Minibinder design against NrdH-redoxin

The target was NrdH-redoxin from Bacillota.

Target sequence: MDLKQVIFFAQKNGYETVEKLNNWNGYECYEPIMDSKKETEIGPPLLILVKGDKIRMSTPEEAFQQMDKC

Starting binder sequence: PSRAEQEAQLEANIALVREALPEFSDKQLEELRETMLSMSDAEFAVNFGLLSLLANMIAAGKDVERLKRRLRGLVRGILAEGERERAAAAQ

This is the structural model for those sequences.
């Protein structure tokens, strides 16, 4: 899955863009980033997880594991 | 570490939050503490882990502005959950 597709997914979920993080558990991992001119994100820092042709938001537990292991 | 060990460290991690994110009032940080202590063991472990990692990485000077954004979101989310719980109990 290319970066433009990941950014589009982030935008559909209310974010502006993404930043690539270290891979974790076989996923390509991205931090979704809010537009600096909008309200601050509310909630746990979720990630965008990519494996093959599948893309989804992480759970809070998965975000913790990525940060802890990487 | 066990929940009891994590709870013993919670005040220290909240002090790091205060240093990193001065926009939160003392009342908000007390509400953060109370809401976290009310969580199930599973919820506490995830939230404490995220809070501790973010606050300590910020204190060490790593990716400070990015990690402050993530920590702010986490803290605001916990505070919002606590507020929803208090509002529901008042109904």

Every structure and outcome described here came from computer prediction, and none was measured at the bench.

1. L50A/L54S/R66A/R76L made the modelled interaction much weaker than that of the starting design, which remained the running best. On the binder's third helix, Leu50 had rested against target Pro45 and Phe64, and Leu54 against Met67. On its fourth, Arg66 had formed salt bridges with target Glu19 and Glu31, and Arg76 had leaned on Ile42. The mutant could not be placed reliably, perhaps because it gave up both nonpolar bulk and positive charge.

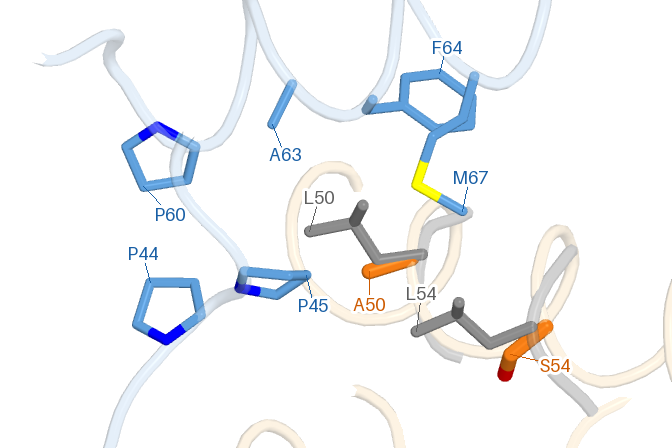
L50A and L54S laid onto the earlier pose near target Pro45, Phe64 and Met67, with old side chains gray, new ones orange and target residues blue. Dashes in these pictures mark polar contacts in a single prediction; some don't hold up in repeat predictions, and the text doesn't count them.

2. L50I/L53E/L74Y/R76K underperformed the running best in silico, and its position on the target was uncertain. Binder Leu53 had lain against target Phe64, Met67 and Asp68, an unpromising place for a negative charge. Binder Leu74 had covered the target's Pro44 and Pro45, where tyrosine would need more room. Either swap could have contributed, as could the milder ones at 50 and 76.

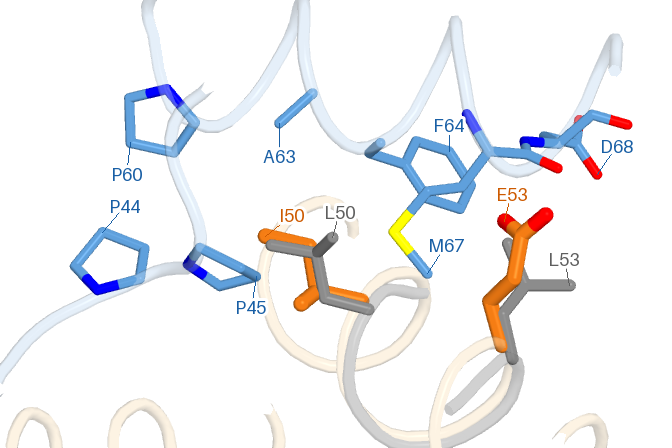
L50I and L53E laid onto the earlier pose near target Pro45, Phe64, Met67 and Asp68.

3. L50M/R66D was strongly disfavored by the calculation, which found no dependable binding arrangement. Methionine kept binder position 50 nonpolar, but aspartate reversed the charge of a residue that had paired with target Glu19 and Glu31. Repulsion was a plausible cause, although the swaps were not separated.

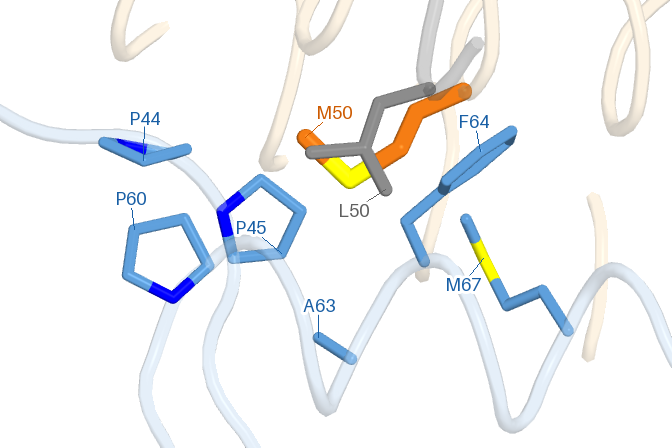
L50M beside target Pro45, Phe64 and Met67.

4. With R70F alone, predicted binding was far weaker. Arg70, on the binder's fourth helix, had lain against target Pro45 and Glu31 and formed a salt bridge with the latter. Phenylalanine offered nonpolar surface but no charge, and the model no longer settled on a pose, suggesting that the charge pair mattered.

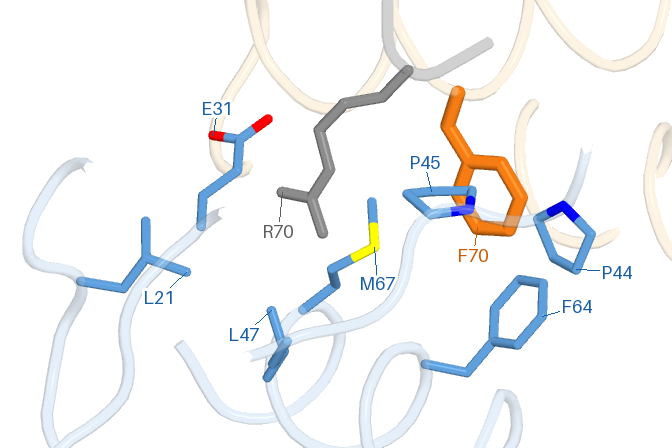
R70F with target Glu31, Pro45 and Met67.

5. A12E/V46L strengthened the modelled interaction and became the running best. Position 12, on the binder's first helix, had no lasting target contact before or after. On the third helix, Leu46 met target Pro60 and Glu61 just as valine had. Its longer side chain may have fitted them more snugly, but the unchanged partners left the gain unexplained.

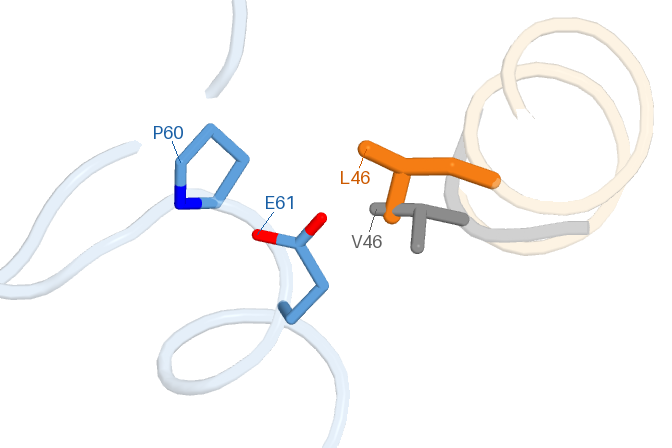
V46L next to target Pro60 and Glu61.

6. L53M/L54K/R66K/R76K was predicted to weaken binding greatly, and no trustworthy pose emerged. In the running best, binder Arg66 had paired with target Glu31, and Arg76 had hydrogen-bonded to Thr40 while touching Ile42. Lysine preserves charge but lacks arginine's broad, flat hydrogen-bonding group. The mutant also altered Leu53 and put a charge at 54, both near target Met67, so the cause remained open.

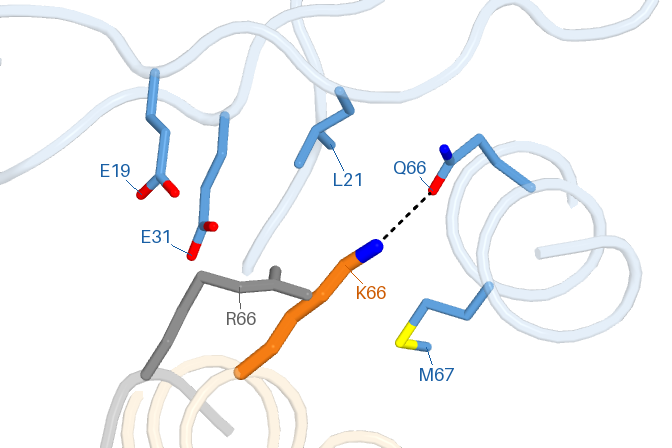
R66K near target Glu19, Leu21 and Glu31.

7. L67N outperformed the running best by a wide margin in silico and took its place. Neither leucine nor asparagine at this fourth-helix position held a steady contact with the target. Elsewhere, binder Leu46 reached target Phe64, Arg66 reached Leu21, and Arg69 gained a salt bridge with Glu19, while Arg70 lost its links to Glu41 and to the backbone of target Leu46. The effect was presumably indirect, perhaps a change in how the helices sat.

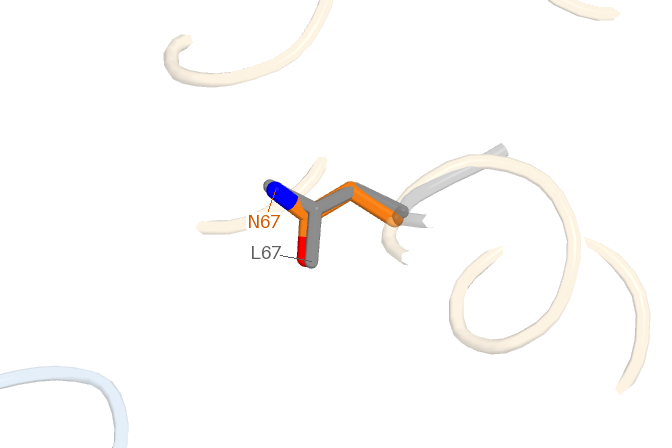
L67N, with no target residue close enough to be drawn.

8. L46V, a return to the original residue, left predicted binding much weaker. Binder Leu46 had packed against Pro60, Glu61 and Phe64 on the target helix, whereas valine only grazed Pro60 and Glu61. This single swap suggested that leucine's extra reach mattered, and that it had contributed to the gain in mutant 5.

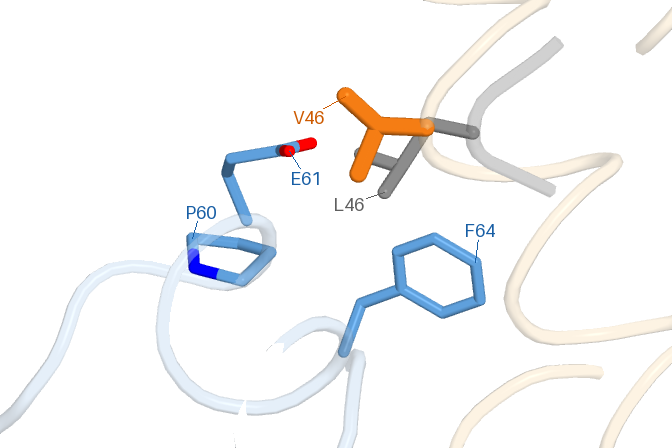
L46V facing target Pro60, Glu61 and Phe64.

9. The calculation disfavored R66V. Binder Arg66 had formed a salt bridge with target Glu19 and lain along Leu21 and Glu31. Valine retained only the Glu31 contact, presumably because a short, neutral side chain could neither span the site nor complement its charge.

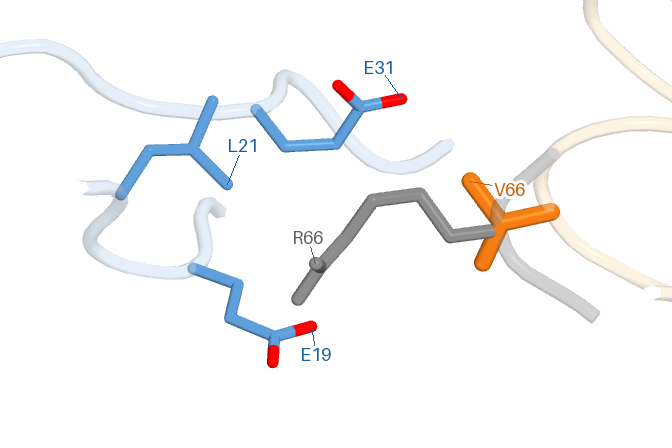
R66V with target Glu19, Leu21 and Glu31.

10. For L50W/R70Y/L74Y/R76W, the modelled interaction got far weaker, with no reliable placement of the binder. The large rings replaced leucines that had touched target Pro45 and Phe64 (from position 50) and Pro44 (from 74), along with arginines paired with Glu31 (from 70) and Glu39 (from 76). Crowding and lost charge were both possible causes, and the removal of Arg70 echoed mutant 4.

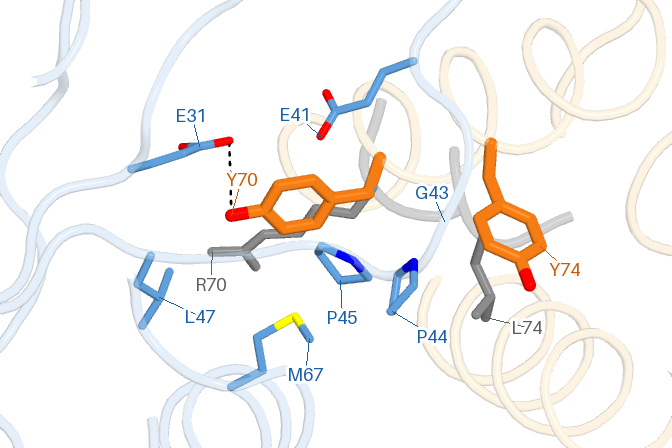
R70Y and L74Y near target Glu31, Gly43, Pro44 and Pro45.

11. R66H/R72N/G73T/R76W underperformed badly in silico. Binder His66 hydrogen-bonded to target Glu31 but lacked arginine's bridge to Glu19. Asn72 scarcely reached target Thr40, and Trp76 kept Ile42 while losing the bonds to Glu39 and Thr40. Thr73 added packing with target Glu41 and Ile42, yet neighboring Leu74 lost its backbone hydrogen bond to Gly43 and slid from Pro44 to Pro45. A side chain in place of glycine may have displaced this close backbone pairing.

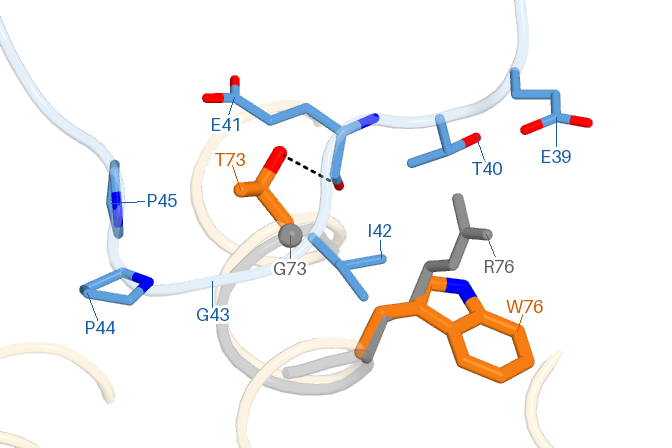
G73T and R76W along target Glu39, Thr40, Glu41, Ile42 and Gly43.

12. L16R/G49D/L50W/G73N was predicted to weaken binding. Binder position 16 stayed clear of the target, Asp49 pressed on target Phe64, and Asn73 preserved the backbone bond to Gly43. Trp50 extended leucine's footprint to target Pro44, Ala63 and Met67, but binder Leu46 lost Glu61 and Phe64, and Arg66 no longer lay against Glu31. Broader contact at one position may have been offset by these losses, or by placing a charge against a nonpolar ring.

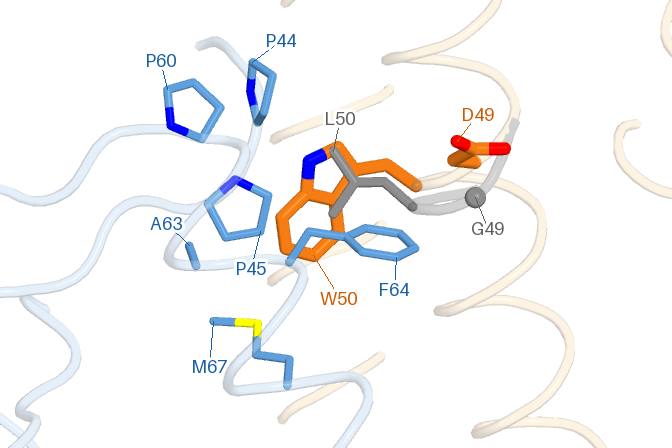
L50W and G49D among target Pro44, Pro45, Ala63, Phe64 and Met67.

13. R66H on its own made predicted binding far weaker. Histidine hydrogen-bonded to target Glu31 but gave up Glu19 and Leu21, and the salt bridges from binder Arg69 to Glu19 and from Arg76 to Glu39 also disappeared. Like valine, histidine is shorter than arginine and usually neutral, so both results pointed to a need for length and positive charge. This swap might also have accounted for much of the decline in mutant 11.

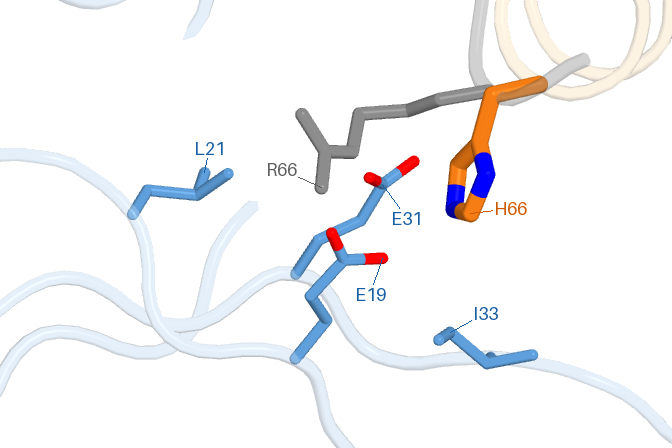
R66H beside target Glu19, Leu21 and Glu31.

14. The modelled interaction got weaker with L50M/G73V/L74A/R76Q. Binder Met50 added a contact with target Met67, but Gln76 kept none of arginine's partners. Val73 and Ala74 both touched target Pro45, with Val73 also meeting Glu41, and neither retained its backbone hydrogen bond to Gly43. The new packing probably did not make up for the lost polar attachments to this target loop.

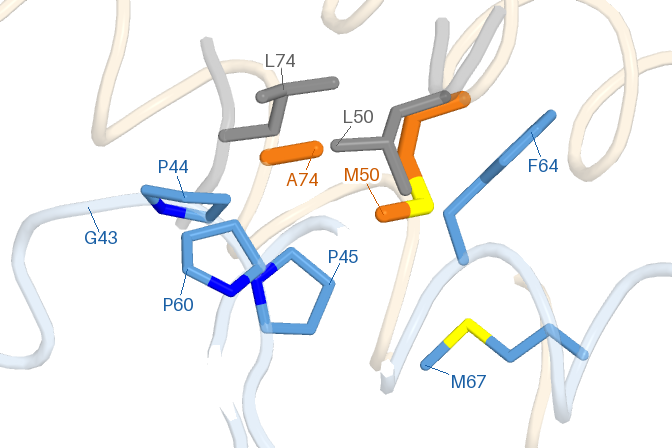
L50M and L74A near target Gly43, Pro44, Pro45, Phe64 and Met67.

15. L32A/L50F/R76L/A80L was favored by the calculation and became the running best. Binder Phe50 kept target Pro45 and Phe64 and added Pro44, Pro60, Ala63 and Met67, although Leu46 lost Phe64. Leu76 surrendered arginine's bonds to target Glu39 and Thr40 but stayed on Ile42, which Leu80 also brushed. Position 32, on the binder's second helix, remained out of contact. A flat ring filling a nonpolar patch was an appealing explanation, but no mutant isolated it.

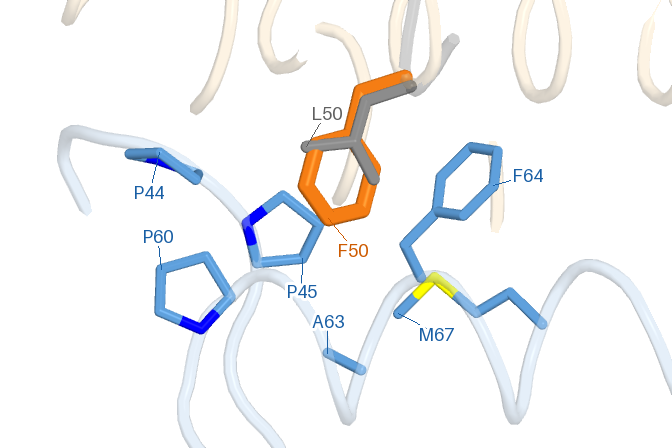
L50F amid target Pro44, Pro45, Pro60, Ala63, Phe64 and Met67.

16. R69Y underperformed the new running best in silico. On the binder's fourth helix, it traded a salt bridge with target Glu19 for packing on Ile33 and a hydrogen bond to the Met34 backbone. Binder Leu46 also lost target Glu61, and Leu76 lost Ile42, while Arg66 gained a bridge to Glu31. Positive charge seemed to suit this acidic region better than a ring did.

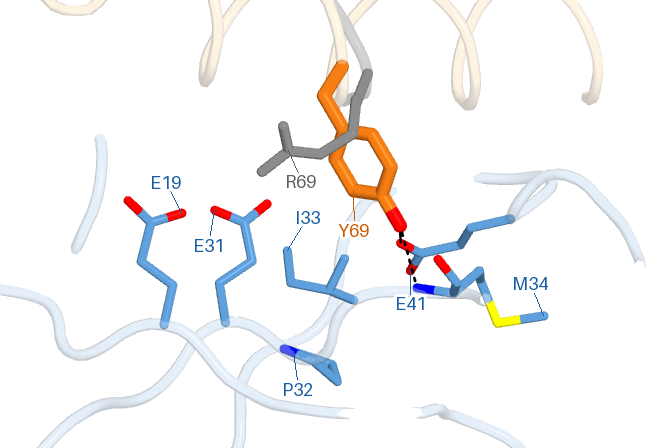
R69Y near target Glu19, Ile33 and Met34.

17. Predicted binding was much weaker for R70Y/G73N/L74F/L76V. Binder Tyr70 still touched target Pro45 and Met67, but a hydrogen bond replaced the salt bridge to Glu31. Asn73 added hydrogen bonds to target Thr40 and Glu41, Phe74 stayed on Pro44 but lost the backbone bond to Gly43, and Val76 kept Ile42. Binder Arg66 and Arg69 both paired with Glu31, and Arg66 left Glu19, perhaps as an incomplete compensation for the missing charge.

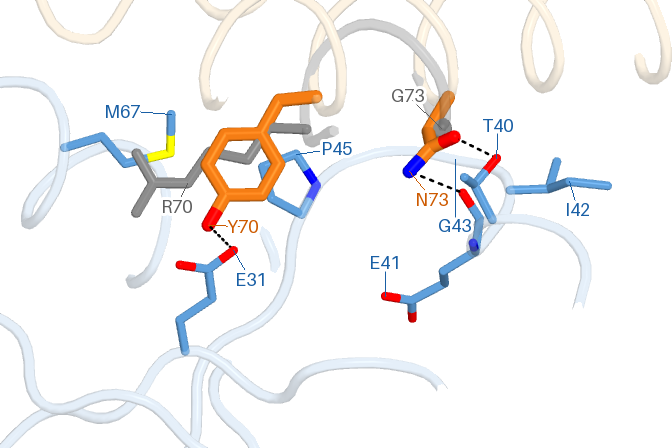
R70Y and G73N with target Glu31, Thr40, Glu41, Gly43 and Pro45.

18. R70F, this time in the current running best, was heavily disfavored by the calculation. The ring lay against target Glu31, Pro45 and Met67 but could not form the salt bridge. Binder Arg66 picked up a bridge to Glu31 and lost Leu21. With the packing preserved, this mutant gave clearer evidence than mutant 4 that position 70 needed its charge.

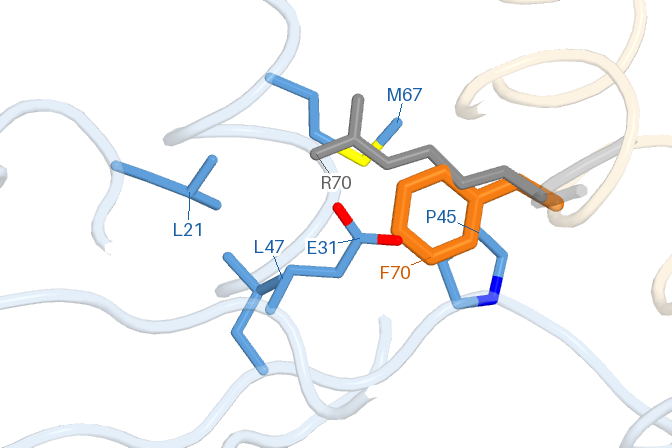
R70F among target Leu21, Glu31, Pro45 and Met67.

19. L46V/K62D/R69M/L80I made the modelled interaction far weaker. Binder Val46 kept target Pro60 but lost Glu61, and Met69 gave up the Glu19 salt bridge for a faint touch on Thr40. Asp62, in a binder loop, lost lysine's marginal contact with target Cys70, while Ile80 skimmed Ile42 as leucine had. The result agreed with the costs of shortening position 46 in mutant 8 and neutralizing position 69 in mutant 16.

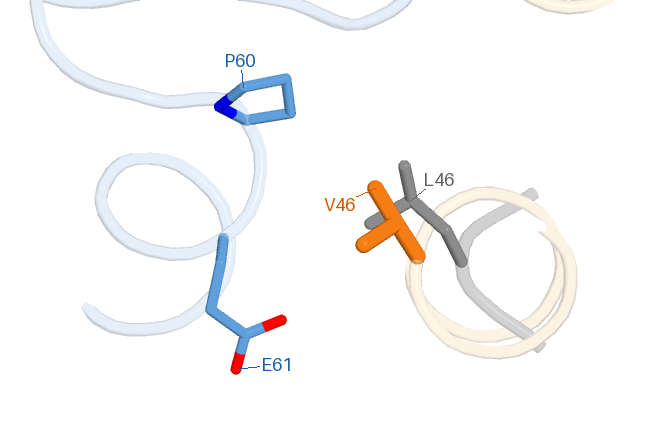
L46V beside target Pro60 and Glu61.

The best design overall was mutant 15, which carried A12E/L32A/V46L/L50F/L67N/R76L/A80L. Its interface was modelled with confidence, and its predicted binding was much stronger than that of the starting design.

Final binder sequence: PSRAEQEAQLEENIALVREALPEFSDKQLEEARETMLSMSDAEFALNFGFLSLLANMIAAGKDVERNKRRLRGLVLGILLEGERERAAAAQ

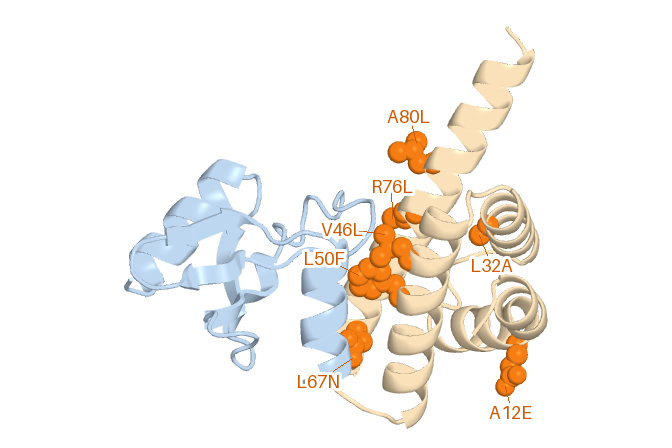
The final complex, with the target pale blue, the binder pale orange and side chains that differ from the start shown as orange spheres.

For this target, the predictions favored nonpolar side chains on the binder's third helix: leucine at 46 to reach target Pro60 and Glu61, phenylalanine at 50 between the Pro44 and Pro45 loop and the helix bearing Phe64 and Met67, and leucine at 53 against Phe64, Met67 and Asp68. Of these, only position 46 was tested alone.

On the fourth helix, they favored arginines at 66, 69 and 70, whose long, positive side chains met target Glu19 and Glu31. Binder Gly73 and Leu74 held target Gly43 through backbone hydrogen bonds, and leucine at 76 sufficed to cover Ile42. Asparagine was strongly preferred to leucine at binder position 67, despite making no steady contact.

The predictions argued against valine at 46 and against neutral or acidic replacements for the arginines at 66, 69 and 70, even when these offered new packing or hydrogen bonds. Swaps at 73 and 74 also called for caution, since every mutant containing one underperformed in silico, though always in company with other swaps.